Interviewer: Which surface of the target does this binder cover?

Designer: The target is an HxlR family transcriptional regulator from Pseudomonadota. The binder, a helical minibinder of 72 residues, covers a pair of its strands, a neighbouring loop and the start of a helix. All structures and binding effects here are computed by a model rather than measured.

Interviewer: The target sequence is: MQASIDKIKDCPVMITIKAIGGKWKPRILWVLRDGPSNFGTLCRATGASQKMLARSLSELVKAGLIERRETQQGEVKLVIYSYTPKGKTLIPVLDLMGQWGERSLEAPHSSTTHDDFSTMDTVSA

The starting binder is: SPEDIAIDAFLKFLDEEDAEKYKNMSLDKKKEYAKKMISFLEKEIKNGNLSKKEIKFYKLAIKYLKLIVKLQ

Structure prediction before any mutation:
């Protein structure tokens, strides 16, 4: 049954995807590779609405991948989001994902030239 | 305006609820808060418990808070 399958944790890659997948979590984690950040900067850098960003940050905090620190003084408090030690173990994974993604943008010739010399478009060798 | 730019830049350091609170403060209250927070952040930087990147984060906040202190 589909509900029973949803309760089974089977693929290690899917464990990772459940923790960091979706539209906003990978973008947040990518920005935080450069160091601690604030809510407004993360909003701008990710393109998320304030509500979606707040939800995604809360989920990443609950997963133990990032931490939220706030100043101890002031009527309003500065808030810093940064990786936890556990979350930092994902940085090499994110780096490899980014490298793979960049290679997918760099090589249009590779995708067009593998079998298509017969098309006579010939702009690529 | 220059005033809006400094305030808007600082608001990015706050969560949504606190950003709204600060935005709605009077100018005098904004400046009073800014002076106190500058002093606090400078003390935190000197205490040496922050990473290099956290220090950069606090210094950027101080930059905008100093601009707010100077507002008319």
């Amino acid at each position: 049954m589909q509900a029973s399958i949803d309760k089974i944790k089977d693929c290690p890659v899917m464990i990772t995807i459940k923790a960091i997948g979706g539209k906003w979590k990978p973008r947040i984690l990518w920005v935080l590779r450069d160091g601690p950040s604030n809510f407004g900067t993360l909003c701008r850098a990710t393109g998320a609405s304030q509500k979606m960003l707040a939800r995604s940050l809360s989920e990443l905090v609950k997963a133990g991948l990032i931490e939220r620190r706030e100043t101890q003084q002031g009527e309003v408090k500065l808030v810093i989001y940064s990786y936890t030690p556990k979350g930092k173990t994902l940085i090499p994974v994110l780096d490899l994902m980014g490298q793979w993604g960049e290679r997918s943008l760099e090589a249009p010739h590779s995708s067009t030239t593998h079998d298509d010399f017969s098309t006579m478009d010939t702009v690529s060798a | 305006s220059p005033e809006d730019i400094a305030i808007d830049a600082f608001l990015k350091f706050l969560d949504e609820e606190d950003a709204e609170k600060y935005k709605n403060m009077s100018l005098d209250k904004k400046k009073e808060y800014a002076k106190k927070m500058i002093s606090f952040l400078e003390k935190e930087i000197k205490n040496g418990n922050l990473s290099k990147k956290e220090i950069k984060f606090y210094k950027l906040a101080i930059k905008y808070l100093k601009l707010i202190v100077k507002l008319q």

Each round edits the best design so far, the template, and is compared with it. Which way does Asp15Met shift affinity?

Designer: Sharply downward, the model predicts. In the template, Asp15 sits in a binder loop, forms a salt bridge with target Arg68, hydrogen bonds to target Tyr81 and rests against target Val79. With methionine, the binder cannot be placed reliably, probably because a hydrophobic side chain cannot replace those polar interactions.

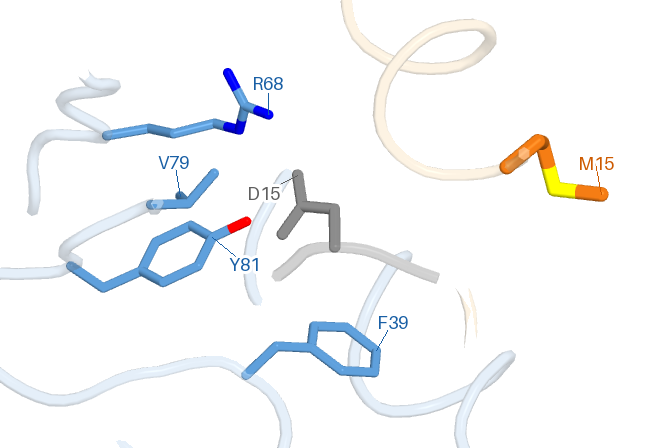
Asp15Met near target Phe39, Arg68, Val79 and Tyr81, with the old side chain gray, the new one orange and target residues blue. These views use one predicted model apiece and draw its polar contacts as dashes; the text follows the consensus of the predictions, so the two can differ.

Interviewer: True or false: with Asp18Met, the binder no longer binds as well as the template.

Designer: True, predicted binding is far weaker. Asp18, in the binder's second helix, touches target Val76 and hydrogen bonds to the backbone of target Lys77. The variant has no dependable binding arrangement, which suggests that methionine is a poor substitute for a short carboxylate beside this strand.

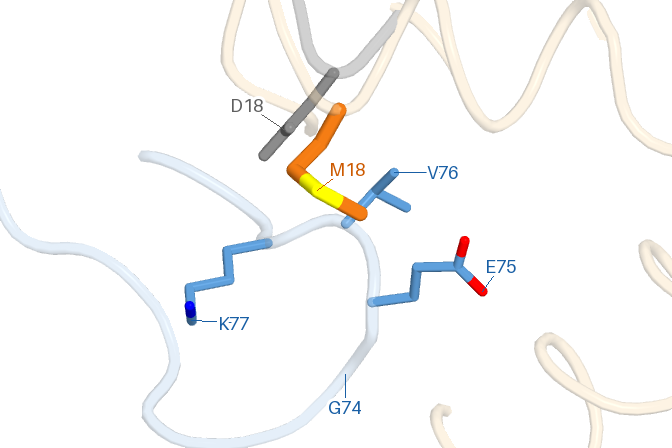
Asp18Met beside target Gly74, Glu75, Val76 and Lys77.

Interviewer: Is Tyr33His a favourable change?

Designer: No, it is predicted to be very unfavourable. Tyr33, in the binder's third helix, lies against target Gly74 and Val76 and hydrogen bonds to the latter's backbone. With histidine the complex becomes uncertain, perhaps because the smaller ring covers less of that surface.

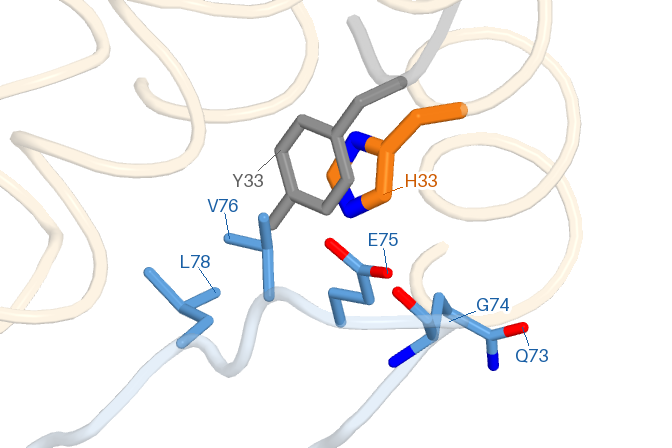
Tyr33His with target Gln73, Gly74, Val76 and Leu78.

Interviewer: Where does Lys12Tyr take affinity?

Designer: Downward; it likely drops. Lys12, in the binder's first helix, meets target Gly40 through packing and a hydrogen bond between backbones. Tyrosine removes a positive charge close to target Arg44, which might seem helpful, yet no trustworthy placement emerges. The contacts leave the loss unexplained.

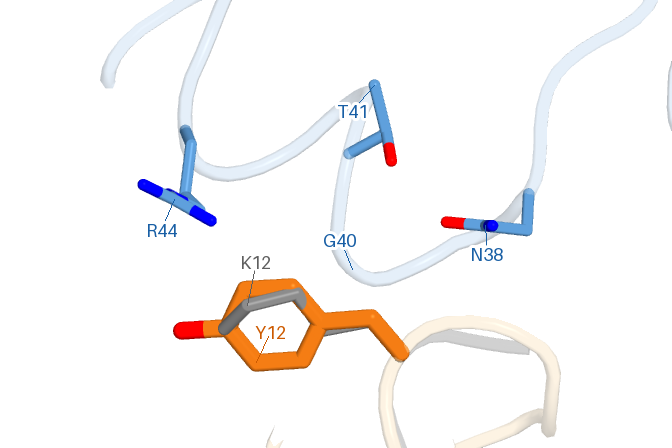
Lys12Tyr near target Asn38, Gly40, Thr41 and Arg44.

Interviewer: True or false: Lys53Ile weakens binding.

Designer: True, and by a large predicted margin. Lys53, in the binder's fourth helix, lies along target Asp34 and Pro36 and hydrogen bonds to that aspartate's backbone. The isoleucine variant finds no convincing fit. A branched hydrocarbon presumably lacks the reach and charged tip that suit this spot.

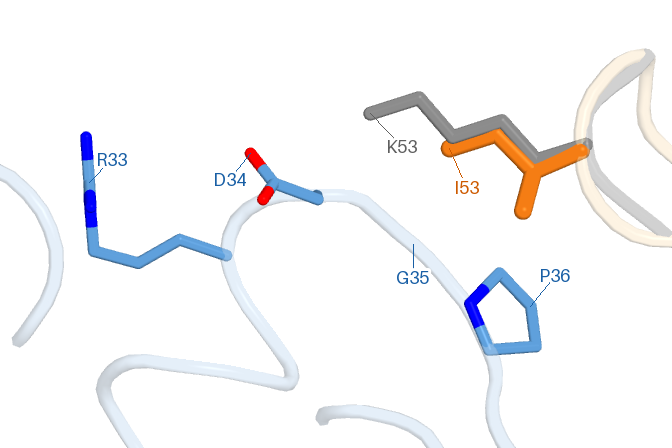
Lys53Ile beside target Arg33, Asp34, Gly35 and Pro36.

Interviewer: Does Met37Trp favour binding?

Designer: It is predicted to be about neutral. Met37, in the binder's third helix, touches target Leu78, and tryptophan also reaches target Gln73 and Val76. Elsewhere, binder Glu16 gains a hydrogen bond to target Gln50, but binder Lys12 and Phe13 lose their backbone bonds to target Gly40 and Val79. Gains and losses may cancel, and the starting design remains the template.

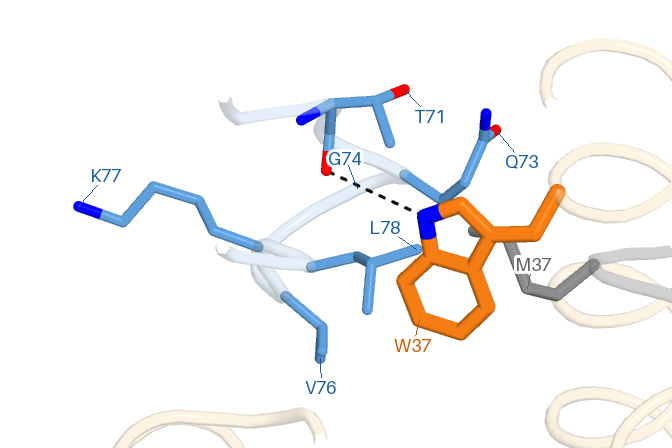
Met37Trp among target Thr71, Gln73, Val76 and Leu78.

Interviewer: In which direction does Glu54Thr move affinity?

Designer: Upward, with a large predicted gain. Glu54, in the binder's fourth helix, forms a salt bridge with target Arg69, whereas threonine nestles against target Pro36. Distant contacts change too. The backbone of binder Phe13 now bonds to target Asn38, and binder Asp15 touches that asparagine and bonds to the backbone of target Phe39. Binder Phe10 and Lys12 let go of target Leu78 and Gly40, respectively. The shorter side chain may let the whole binder seat better, outweighing the salt bridge. Glu54Thr is carried forward into the template.

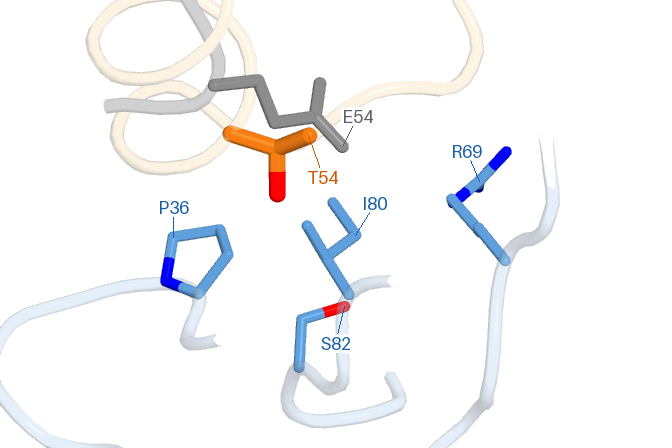
Glu54Thr with target Pro36, Arg69, Ile80 and Ser82.

Interviewer: True or false: with Asp18Ser, binding falls short of this new template.

Designer: True, it is expected to fall far short. Binder Asp18 now touches target Val76 and Lys77 and still bonds to the lysine's backbone. Serine leaves the binder's position unresolved. It can form hydrogen bonds, but may lack the necessary charge or reach.

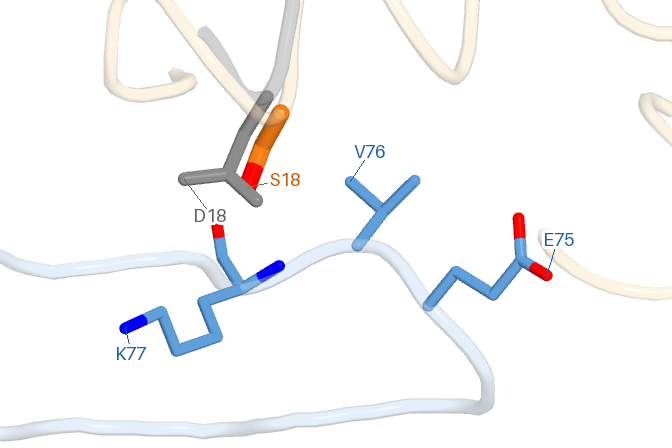
Asp18Ser beside target Glu75, Val76 and Lys77.

Interviewer: Is Phe57Gln favourable?

Designer: No, strongly unfavourable in the model. Phe57, in the binder's fourth helix, rests on target Pro36 and Ile80. Glutamine keeps both contacts and adds a hydrogen bond to target Asn38. Binder Lys12 gains backbone bonds too, but binder Phe13 and Asp15 lose their contacts with that asparagine, and binder Leu14 leaves target Leu78. Extra hydrogen bonds apparently cannot make up for an aromatic ring on a hydrophobic patch.

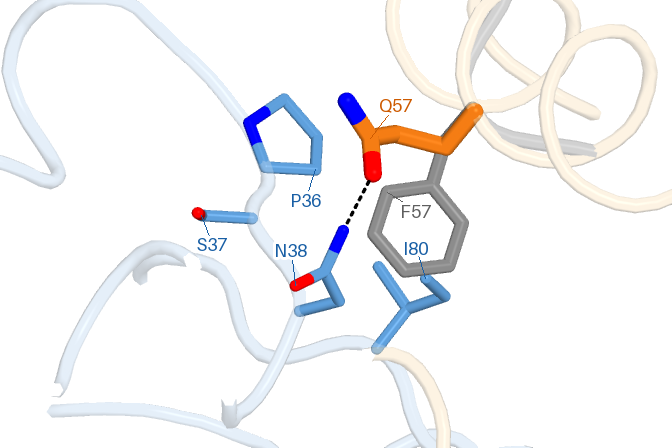
Phe57Gln with target Pro36, Ser37, Asn38 and Ile80.

Interviewer: Which way does affinity go with Glu16Gly?

Designer: It likely drops steeply. Neither residue holds a steady contact with the target from this position in the binder's second helix. Among other shifts, however, the neighbouring binder Asp15 loses its contact with target Asn38 and its bond to the backbone of target Gly40. Flexible glycine may loosen the helix and the loop beside it.

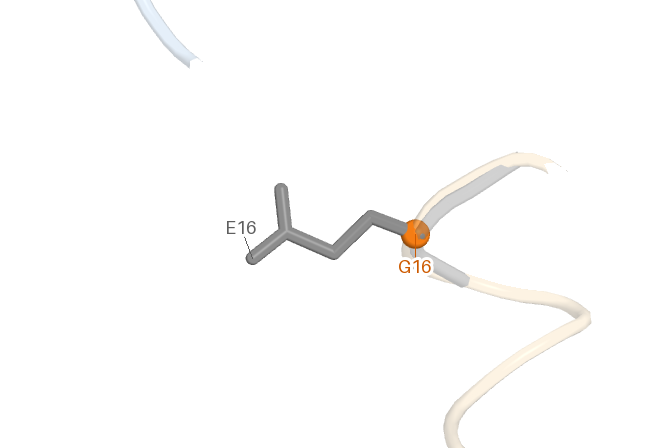
Glu16Gly, with no target residue close enough to be drawn.

Interviewer: True or false: Tyr33His, now on the Glu54Thr template, reduces binding.

Designer: True, modelled binding is weaker, though the penalty is less severe than before. Histidine keeps the tyrosine's contacts with target Gln73 and Val76, but binder Lys36 parts from that glutamine and binder Asp15 from target Asn38. The smaller ring seems to be only a partial replacement.

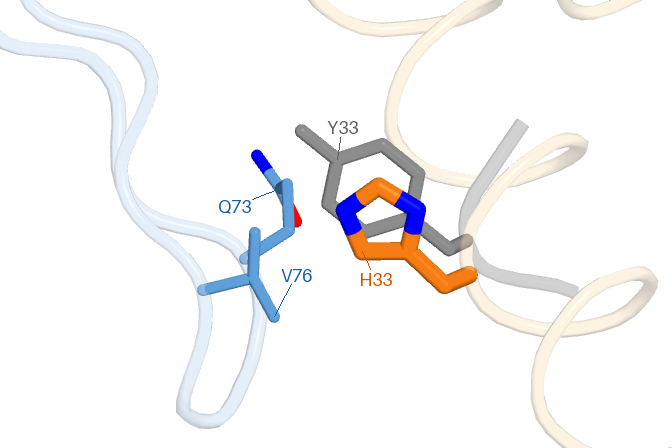
Tyr33His against target Gln73 and Val76.

Interviewer: Would Leu41Phe help binding?

Designer: No, the prediction is unfavourable. Leu41, in the binder's third helix, only grazes target Leu78, and phenylalanine does the same. The contacts do not account for the decline.

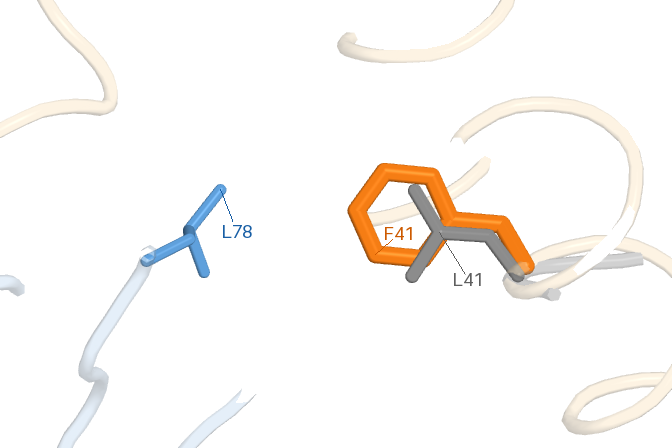
Leu41Phe near target Leu78.

Interviewer: What direction do you predict for Phe13Gln?

Designer: Downward, with a large expected loss. Phe13, in the binder's first helix, bonds to target Asn38 through its backbone, and glutamine preserves that bond. Binder Asp15 slips off the same asparagine, while binder Leu41 gains contact with target Leu78. The phenyl ring may help shape this part of the binder, even though the backbone makes the direct contact.

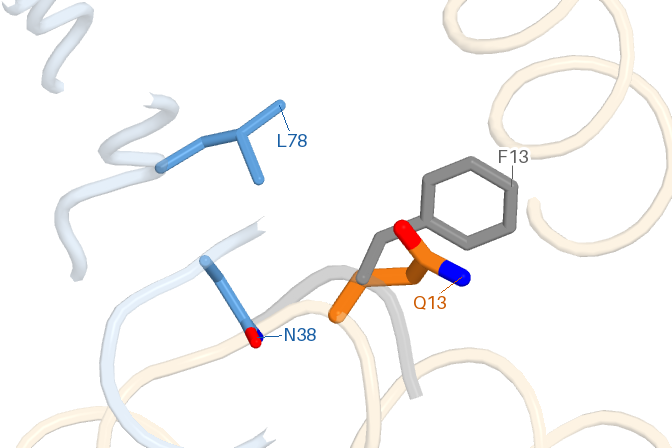
Phe13Gln with target Asn38 and Leu78.

Interviewer: True or false: the Asp18Asn variant binds less well than the template.

Designer: True, far less well by prediction. Asparagine keeps the contacts with target Val76 and Lys77, including the backbone hydrogen bond. Although some packing is gained elsewhere, binder Asp15 loses its contact with target Asn38 and its bonds to the backbone of target Phe39 and Gly40. Since methionine, serine and the similarly shaped asparagine all fare badly, the negative charge probably matters.

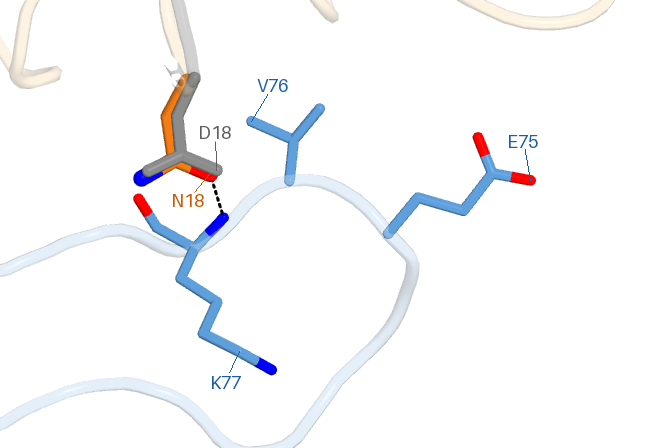
Asp18Asn beside target Glu75, Val76 and Lys77.

Interviewer: Is Phe13Tyr a change for the better?

Designer: No, it is computed to be much worse. The bond from the binder's backbone to target Asn38 disappears, and tyrosine merely brushes target Asn38 and Leu78. Binder Lys21 and Tyr22 also lose target Glu75 and Val76, respectively. Together with glutamine, this suggests that the position tolerates added polarity poorly.

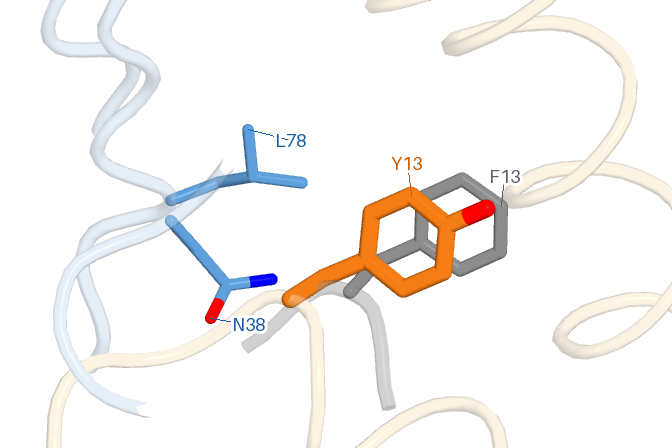
Phe13Tyr with target Asn38 and Leu78.

Interviewer: How does Tyr33Leu shift affinity?

Designer: It likely falls a long way. Binder Tyr33 covers target Gln73 and Val76, and with leucine the model cannot settle on a complex. Given the histidine results, a large aromatic side chain seems to suit this surface better than a small ring or an aliphatic group.

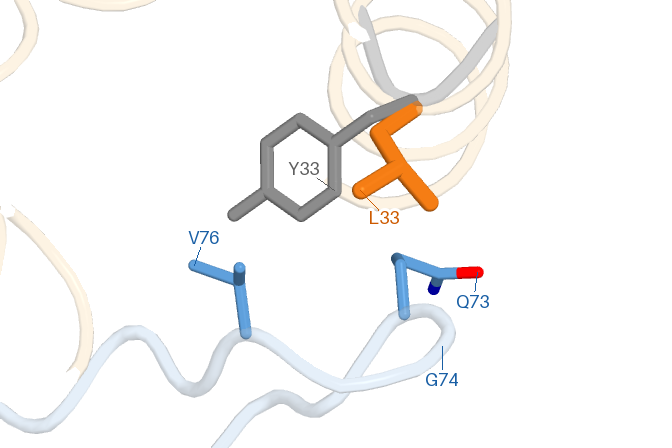
Tyr33Leu near target Gln73, Gly74 and Val76.

Interviewer: True or false: Leu14Val costs the binder affinity.

Designer: True, and the predicted cost is large. Leu14 reaches from a binder loop to target Val76 and Leu78. The valine variant has no reliable docked position. Valine is also hydrophobic, but it is shorter and branches next to the backbone, so it may fail to span that patch.

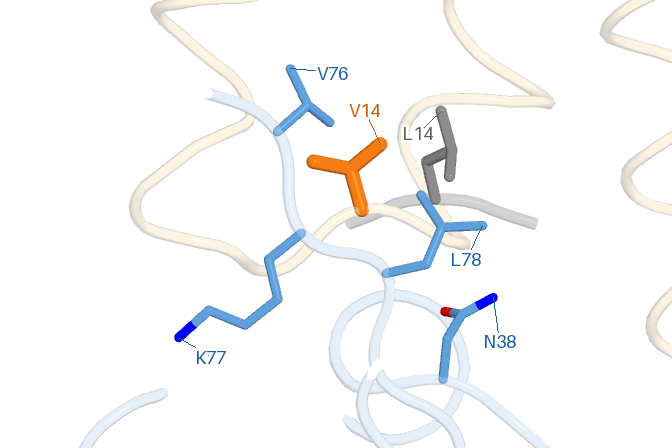
Leu14Val with target Asn38, Val76, Lys77 and Leu78.

Interviewer: Is Lys53Gly favourable for binding?

Designer: No, it is expected to be highly unfavourable. In this template, binder Lys53 bonds to the backbone of target Arg33 and leans on target Gly35. Glycine only skims that region, and despite new packing elsewhere, binder Phe13 and Asp15 lose their contacts with target Asn38. As with isoleucine, the missing long, charged side chain is a plausible cause.

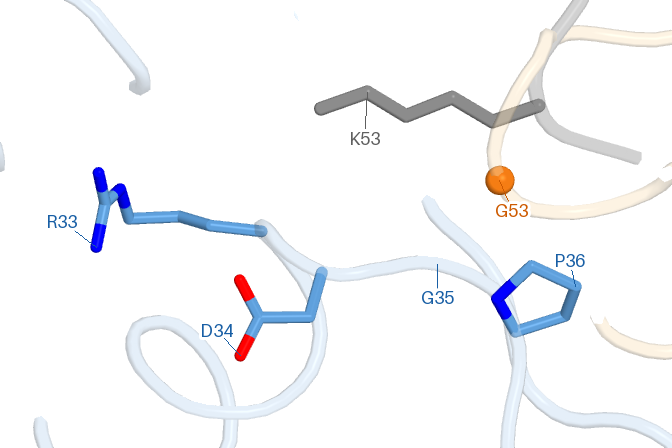
Lys53Gly beside target Arg33, Asp34, Gly35 and Pro36.

Interviewer: Which way does Phe40Ala move affinity?

Designer: Upward; it likely rises. Phe40, in the binder's third helix, sits against target Thr71, while alanine hardly reaches target Thr71 or Gln73. Its neighbours take over: binder Leu41 now packs against target Thr71 and Leu78, and binder Glu44 hydrogen bonds to that threonine. Removing the bulky ring may let the helix fit more closely. Phe40Ala joins the template.

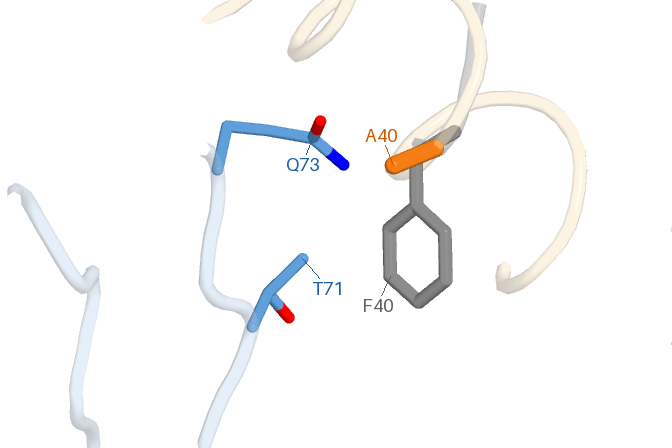
Phe40Ala near target Thr71 and Gln73.

Interviewer: Which design is best overall?

Designer: Glu54Thr+Phe40Ala, which has a confidently modelled interface and is predicted to bind far better than the start. Its sequence is: SPEDIAIDAFLKFLDEEDAEKYKNMSLDKKKEYAKKMISALEKEIKNGNLSKKTIKFYKLAIKYLKLIVKLQ

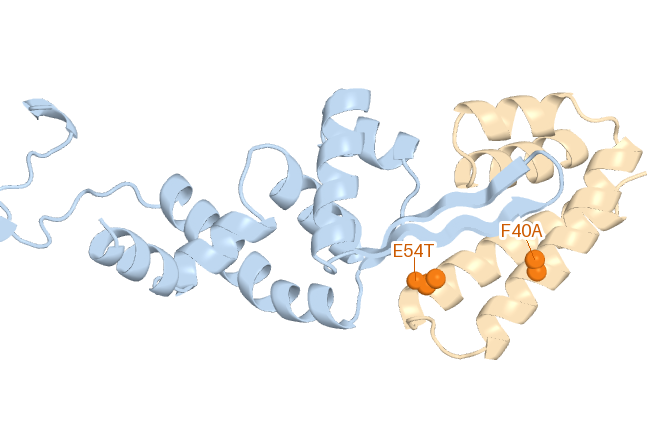
The whole final complex, with the target pale blue, the binder pale orange and the side chains changed by Glu54Thr+Phe40Ala as orange spheres.

Interviewer: What does this target want from a binder?

Designer: The predictions favour hydrophobic cover over the target's strands and nearby loop. That means binder Leu14 on target Val76 and Leu78, the large ring of binder Tyr33 on target Gln73 and Val76, and binder Phe57 on target Pro36 and Ile80.

Around that packing, they favour charged side chains that hydrogen bond to the target's backbone: binder Asp15 to target Phe39 and Gly40, binder Asp18 to target Lys77, and binder Lys53 to target Arg33. Target Asn38 is held by the backbone of binder residues 12 to 14, with phenylalanine preferred at 13.

Smaller side chains are preferred at two binder positions. Threonine at 54 fits against target Pro36, and alanine at 40 appears to leave room for binder Leu41 and Glu44, the latter forming a salt bridge with target Arg69 in the final design.

The predictions argue against glycine at binder position 16, aromatic replacements at 12 or 41, added polarity at 13 or 57, smaller residues at 14 or 33, and loss of charge at 15, 18 or 53. Even conservative swaps can be costly here, so an edit is best judged by how the whole binder sits afterwards.